# Substitutions in a minibinder against bacterial acylphosphatase

The starting design is a 93-residue minibinder that lays a strand along the edge of a β-sheet in its target, a bacterial acylphosphatase, and sets a helix against the neighbouring surface. All structures here are computed, and every binding outcome is a prediction from a modelled interface, not a measurement.

Target sequence: MTIIRVHLQIAGRVQGVGYRAFTHQQAQLQGLSGYVRNLADGRVEAVAEGSENAIEALIRACRRGPQLARVDQVQLRLLDATGEFSDFLIRR

Starting design: MKRFIKLKDLTKEQREKVLKKIKRQKRLFGLDDNTPPEKVVSDKEIGISSEKEISEKEYKEFLKNPKKYKLVAVTMMPIKNGYLFTPTFKPKQ

The two are predicted to dock like this:
């Protein structure tokens, strides 16, 4: 099993709509490590490490978002995993 | 000024790694044969480190000896008529 790392930047109406809590819940369900946080420019940033299947599920969830969100764009960056995360946290 | 490393600027091994990551990213994002054409290029934006734009000087240094660099990331960005994939390289040491 190969562990990968993704960095997501999500644009749209994604702050103040429960997006971070939604992302945290989805990452926990998939056994992913990393974090999610709000960016000063109104975007949300998520970094996740785990299996391809778990990451795929997270990306699908993030493209949809919680009911109140409007997700306009998801930028995906694929990196090698570092193993630096032991849990998935909401940061800020 | 931002610079992209082009596929033709890479060694054969590096190019194969970039293309493999692009294929993986398409799968992770749910793209298939119906996906609009994409542009896989090193345009005018280069990352020598994972989070920084790269200067013209850094780009020229990469071209002199690509083997001193390793692939650290590929970024997929949605654009109007498809997706832009940009590789990022970092000095090995």
């Amino acid at each position: 099993m190969t562990i990968i790392r993704v960095h997501l930047q999500i644009a749209g109406r994604v702050q103040g709509v429960g997006y971070r809590a939604f992302t945290h819940q989805q990452a926990q369900l998939q056994g992913l490590s990393g974090y999610v946080r709000n960016l000063a420019d109104g975007r949300v940033e998520a970094v996740a490490e785990g299996s391809e299947n778990a990451i795929e599920a997270l990306i699908r969830a993030c493209r949809r978002g919680p009911q109140l969100a409007r997700v306009d764009q998801v930028q995906l960056r694929l990196l090698d995993a570092t193993g630096e995360f032991s849990d998935f946290l909401i940061r800020r | 000024m931002k610079r992209f490393i082009k596929l033709k600027d890479l060694t054969k091994e590096q190019r194969e790694k970039v293309l493999k990551k692009i294929k993986r990213q398409k799968r992770l994002f749910g793209l298939d044969d119906n996906t609009p054409p994409e542009k896989v290029v090193s345009d005018k934006e280069i990352g020598i480190s994972s989070e920084k734009e790269i200067s013209e000087k850094e780009y020229k240094e990469f071209l002199k000896n690509p083997k001193k660099y390793k692939l650290v990331a590929v970024t997929m960005m949605p654009i109007k008529n498809g997706y832009l994939f940009t590789p990022t390289f970092k000095p090995k040491q």

In the binder's first strand, V74 and M76 make backbone hydrogen bonds with target L78 and L76, respectively, while A73, T75, M77 and P78 rest along the target's Q73 to L79 stretch. From the binder's first helix, L28 and F29 reach toward a largely hydrophobic patch between that target strand and a target helix. Salt bridges link binder K21 to target D80, binder R24 and R27 to target E52, and binder E51 to target R77.

Each variant is made from the parent sequence, meaning the best design so far, and compared with it.

## K21L

For the K21L variant, binding to the target probably stays about the same. The lysine, in the first helix, lies against target L78 and pairs with target D80. Leucine gives up the charge and only grazes L78, while binder L28 picks up a contact there and a few other helix contacts drop away. The salt bridge appears dispensable, but the substitution offers no advantage and is not kept.

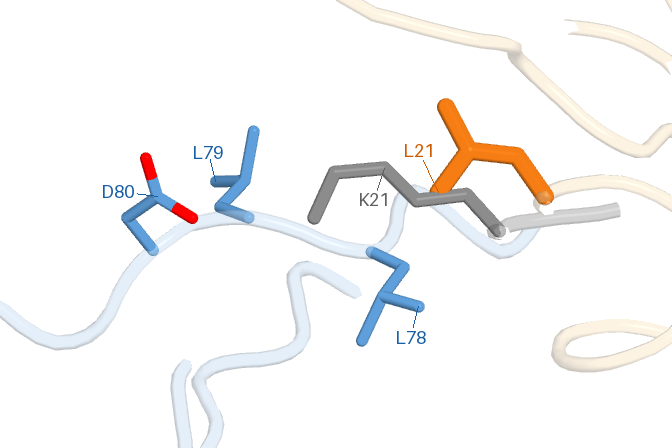
K21L beside target L78, L79 and D80, with the old side chain in gray, the new one in orange and target residues in blue. Only one of the repeated predictions is pictured each time, with dashes for its possible hydrogen bonds; the discussion ignores those that don't recur across predictions.

## M76P

In silico, the affinity of M76P falls far below that of the parent sequence. The methionine sits in the pairing strand, touching target L76 and hydrogen bonding with its backbone. With proline, the binder cannot be placed reliably. Proline lacks an amide hydrogen and restricts the backbone, so it likely disrupts the strand pairing. Methionine stays.

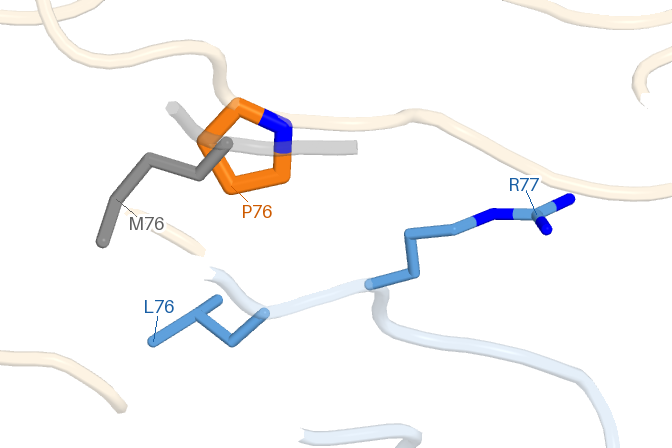
M76P with target L76 and R77.

## A73G

With A73G, the binder is predicted to hold the target less firmly. The alanine, also in the pairing strand, nestles against target R77 and L79, whereas glycine only brushes target L78. Binder K21, R24 and P78 lose packing too. Removing the methyl group and freeing the backbone may loosen the fit beyond this one site, and alanine is retained.

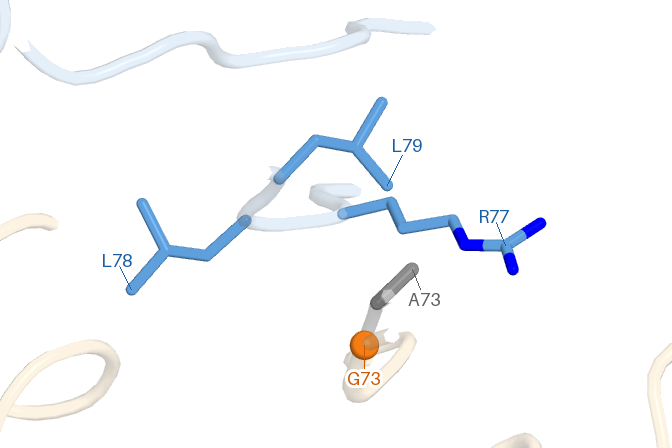
A73G with target R77, L78 and L79.

## L28H

L28H, in the binder's first helix, greatly weakens predicted binding. Leucine fits among target I4, E52, I55 and E56, and the histidine variant has no dependable binding geometry. A polar, rigid ring is probably a poor match for a site partly lined by isoleucines. The substitution is dropped.

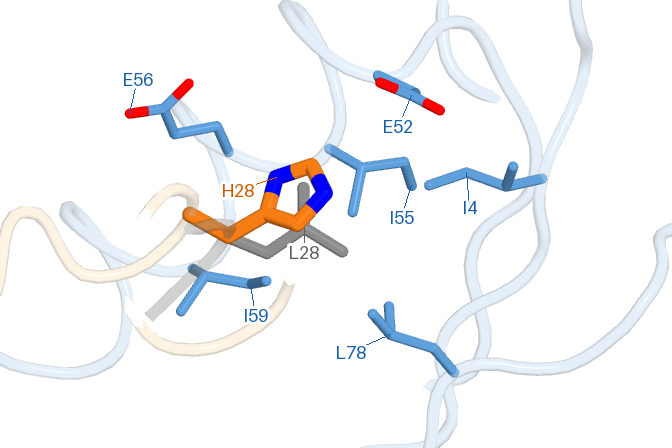
L28H among target I4, E52, I55, E56, I59 and L78.

## L28V

L28V presumably makes the binder inferior to the parent sequence, though the predicted loss is smaller than with histidine. Again the complex is too uncertain for new contacts to be read. Valine is hydrophobic, but it is shorter and its β-branching suits a helix less well, which suggests that reach and shape matter here as well as hydrophobicity. Leucine remains.

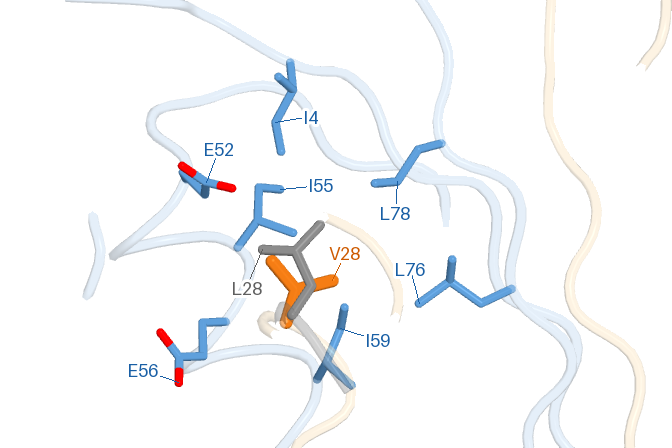
L28V among target I4, E52, I55, E56, I59, L76 and L78.

## L71I

Predicted binding moves downward with L71I. Neither residue at this first-strand position keeps a contact with the target, yet binder K21 loses target L78 and D80, and binder R24 loses its packing against target E52. Binder L28 gains target L78. An indirect shift in the binder's own packing is possible, but the contacts do not establish a cause. The parent sequence stands.

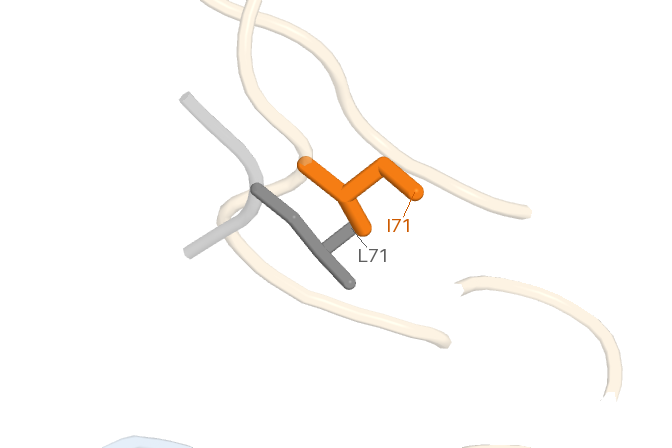
L71I, with no target residue near enough to be drawn.

## T88W

For the T88W variant, binding probably deteriorates. The threonine lies in the binder's second strand and only skims target R77. Tryptophan can stack against arginine in principle, but this variant yields no trustworthy placement on the target. Its bulk may be hard to accommodate, and it is not carried forward.

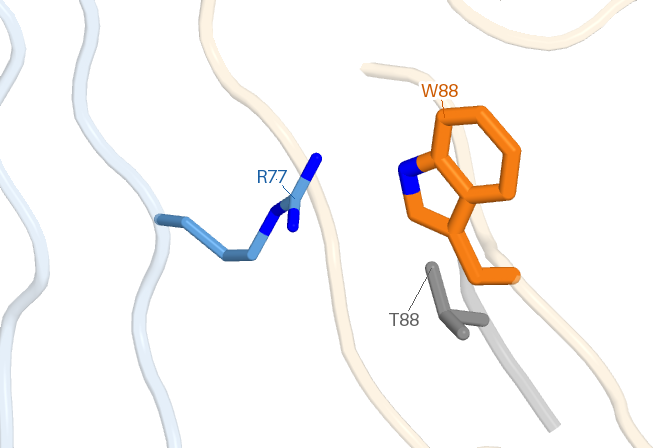
T88W near target R77.

## T75Y

The computed affinity of T75Y declines relative to the parent sequence. The threonine sits between the binder residues that pair with the target backbone, and leans on target Q75. Tyrosine leaves the docking unresolved. A small β-branched residue suits a strand, and a large ring may crowd the seam between the sheets. Threonine stays.

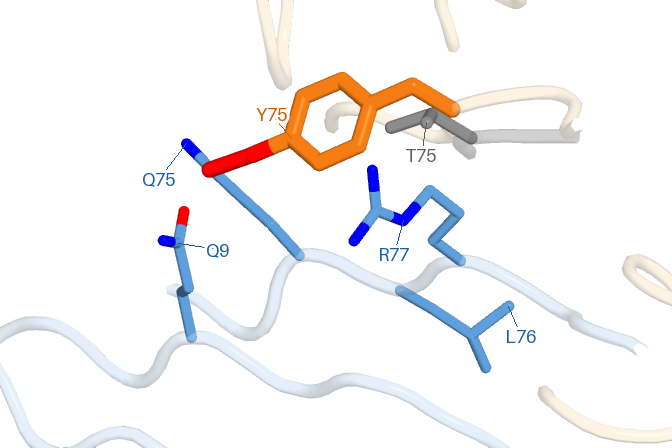
T75Y with target Q9, Q75, L76 and R77.

## T75F

With T75F, the binder is expected to hold the target far less firmly. As with tyrosine, no convincing arrangement replaces the threonine's contact with target Q75. Both results point to a site that dislikes aromatic bulk, and phenylalanine may fare worse because it also lacks a hydroxyl for these polar surroundings. It too is set aside.

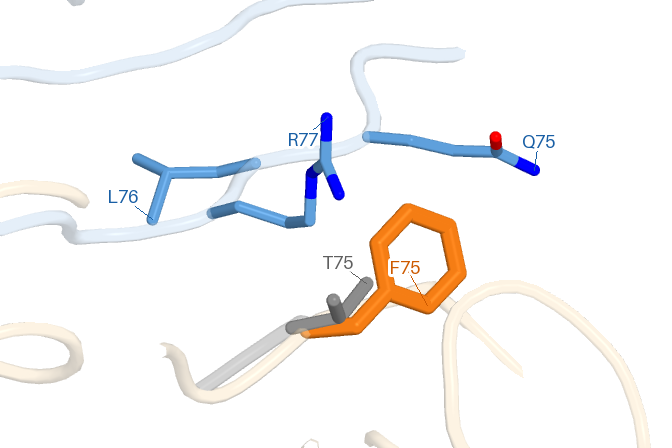
T75F with target Q75, L76 and R77.

## V74S

V74S, in the binder's pairing strand, strengthens predicted binding. Serine makes the same backbone hydrogen bond to target L78 that valine does, and nothing else changes, so the contacts do not explain the gain. A smaller, neutral polar side chain may simply sit more comfortably here. V74S enters the parent sequence.

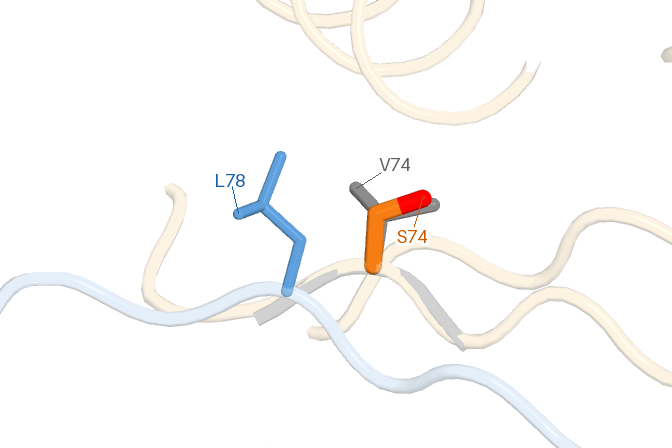
V74S beside target L78.

## R24L

R24L presumably makes the binder superior to the parent sequence. The arginine, in the first helix, touches target E52 and L78 and forms a salt bridge with E52. Leucine loses the charge pair but keeps that packing and also reaches target I4. Hydrophobic contact seems to be worth more here than a salt bridge that must compete with water. R24L is carried forward with V74S.

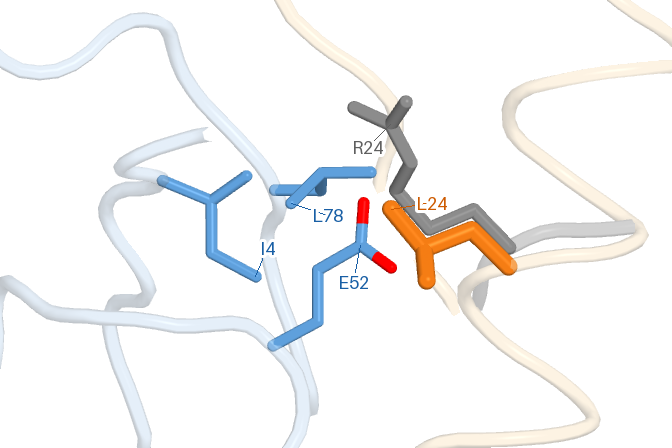
R24L with target I4, E52 and L78.

## F29L

Predicted binding moves upward with F29L. Phenylalanine at this helix position lies against target I59, R63 and V74. Leucine keeps the backbone hydrogen bond to target R63 and the contact with target V74, but trades the other packing for target L76. Binder R27 also settles against target E56. The smaller side chain may let the helix seat better, and F29L joins the parent sequence.

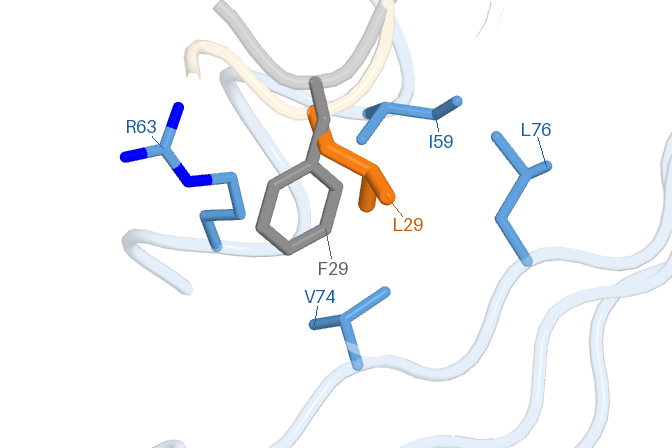
F29L with target I59, R63, V74 and L76.

## S74D

For the S74D variant, binding probably deteriorates sharply. The backbone bond to target L78 survives, but binder Q25 loses its hydrogen bond to the backbone of target L76, binder L29 leaves target V74, and binder A73 leaves target L79. Binder P78 does gain target Q73. Since both valine and serine are accommodated, the likely trouble is aspartate's charge, costly to desolvate and perhaps repelled by target D80, together with its low strand propensity. Serine is retained.

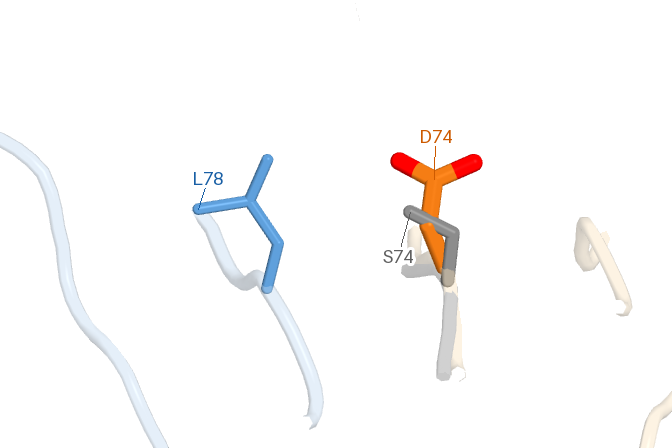
S74D beside target L78.

## T86S

In silico, the affinity of T86S is on par with the parent sequence. Neither threonine nor serine engages the target consistently from this spot in the second strand. Binder L29 loses its contact with target V74 at no evident cost, so that loss alone is unlikely to explain the S74D result. The parent sequence is unchanged.

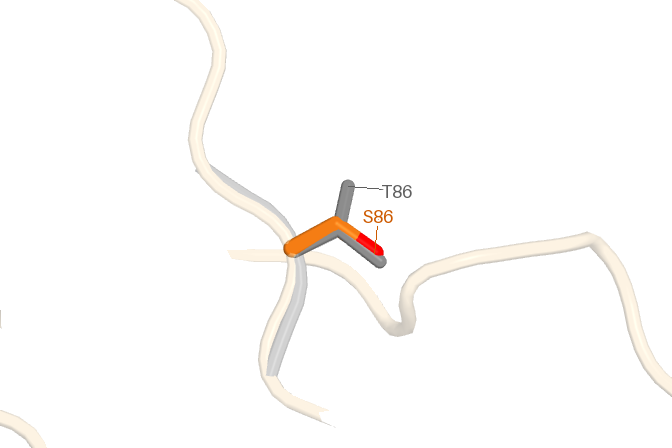
T86S, with no target residue close enough to show.

## I48V

With I48V, the modelled binder holds the target about as firmly. This loop residue makes no lasting contact with the target before or after, and trimming it by a carbon leaves the interface as it is. Isoleucine stays.

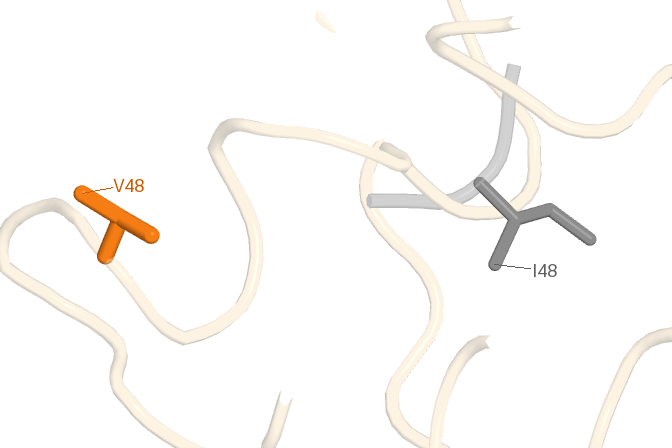
I48V, with the old binder laid onto the new pose and no target residue within drawing range.

## L24R

L24R, which restores the starting residue in the binder's helix, weakens predicted binding. In the current parent sequence, L24 touches only target E52. Arginine keeps that contact and regains the salt bridge, but binder R27 loses its hydrogen bond to target N53 and its packing against target E56, and binder L28 loses target I55. The long charged side chain seems to cost its neighbours more than it contributes, so leucine's advantage may lie in how the helix sits as much as in its own contacts. Leucine is kept.

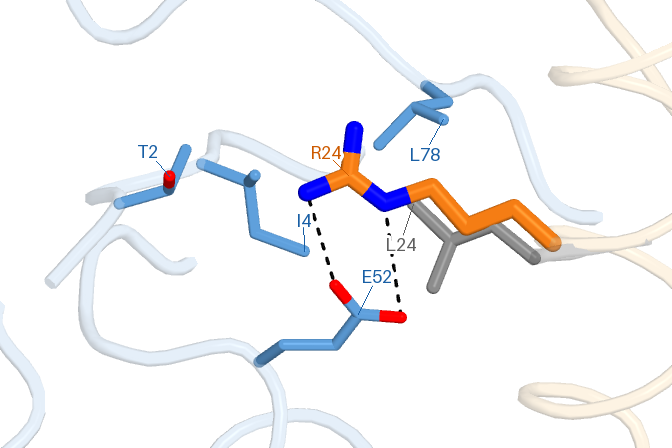
L24R with target T2, I4, E52 and L78.

## R3Y

R3Y presumably leaves the binder level with the parent sequence. The position is in a loop near the binder's N-terminus, where neither side chain has a stable partner on the target. That probably explains why so large a change in chemistry matters so little. It is not adopted.

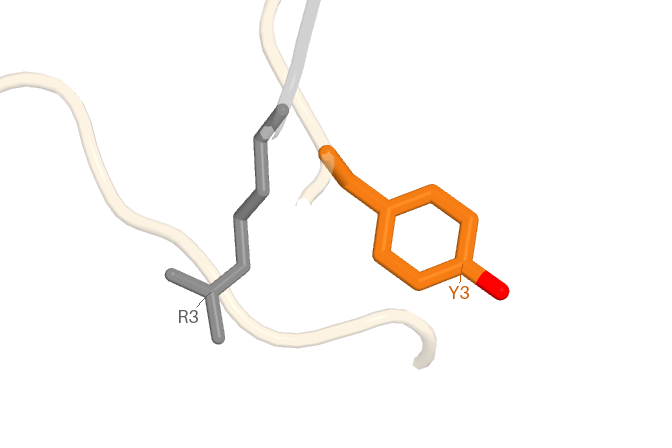
R3Y, with no target residue near enough to appear.

## R27K

Predicted binding shows no clear movement with R27K. The arginine, in the first helix, now forms salt bridges with target E52 and E56 and a hydrogen bond with target N53. Lysine retains only the packing and salt bridge with E56. A positive charge near this acidic patch may be enough without arginine's fuller network. The parent sequence keeps arginine.

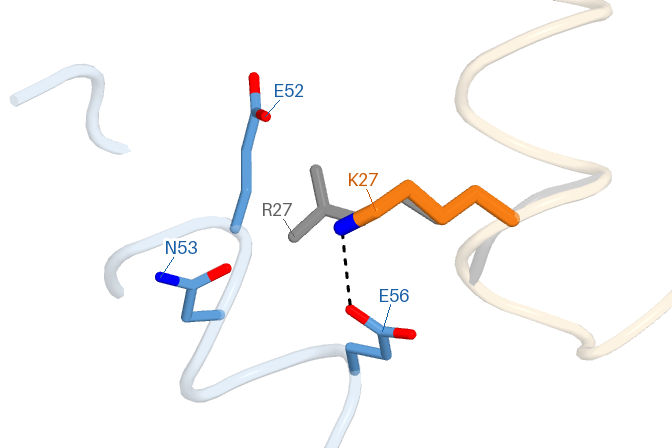
R27K with target E52, N53 and E56.

## E51Q

For the E51Q variant, binding probably persists much as it is. This loop glutamate pairs with target R77 in the starting design, but has no persistent target contact in the current parent sequence, and neither does glutamine. There seems to be little to lose by removing the charge. The substitution is not kept.

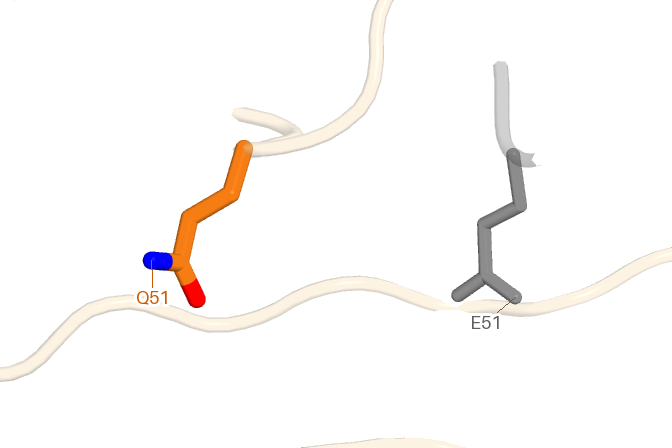
E51Q, with the old binder laid onto the new pose and no target residue close enough to draw.

## The final design: R24L/F29L/V74S

The best design overall carries R24L/F29L/V74S, and its predicted binding is far better than that of the starting design.

Final design: MKRFIKLKDLTKEQREKVLKKIKLQKRLLGLDDNTPPEKVVSDKEIGISSEKEISEKEYKEFLKNPKKYKLVASTMMPIKNGYLFTPTFKPKQ

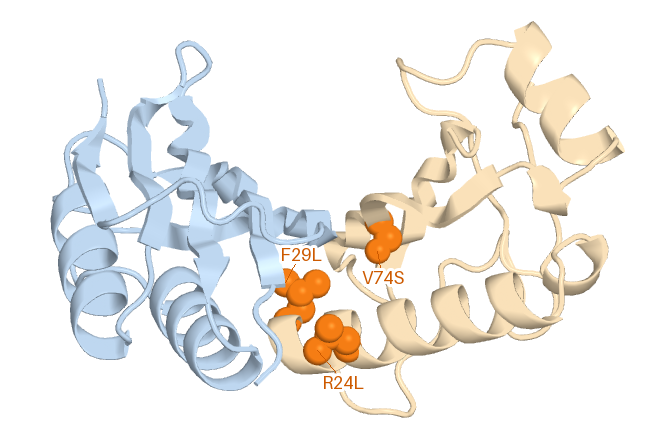
The whole final complex, with the target in pale blue, the binder in pale orange and the side chains of R24L/F29L/V74S as orange spheres.

## What this target wants from a binder

The predictions favor a binder that extends the target's sheet, with binder positions 74 and 76 hydrogen bonded to the backbone of target L78 and L76. Along that strand they prefer alanine at 73 against target L79, a small neutral serine at 74, and a compact threonine at 75, which in the final model touches target Q75 and hydrogen bonds to target R77. They argue against glycine at 73, aspartate at 74, aromatic rings at 75 and proline at 76.

On the binder's helix, they favor leucine at 24, 28 and 29, together covering target E52, I55, E56, V74 and L76. Arginine at 24, histidine or valine at 28, and phenylalanine at 29 all do less well. Binder Q25, never varied here, ties the helix to the backbone of target L76, and either arginine or lysine at 27 suits the acidic surface around target E56.

Individual salt bridges appear to count for less than strand pairing and well-fitted aliphatic packing. Substitutions with little or no direct target contact bring no predicted gain, and L71I and T88W suggest that they can still do harm.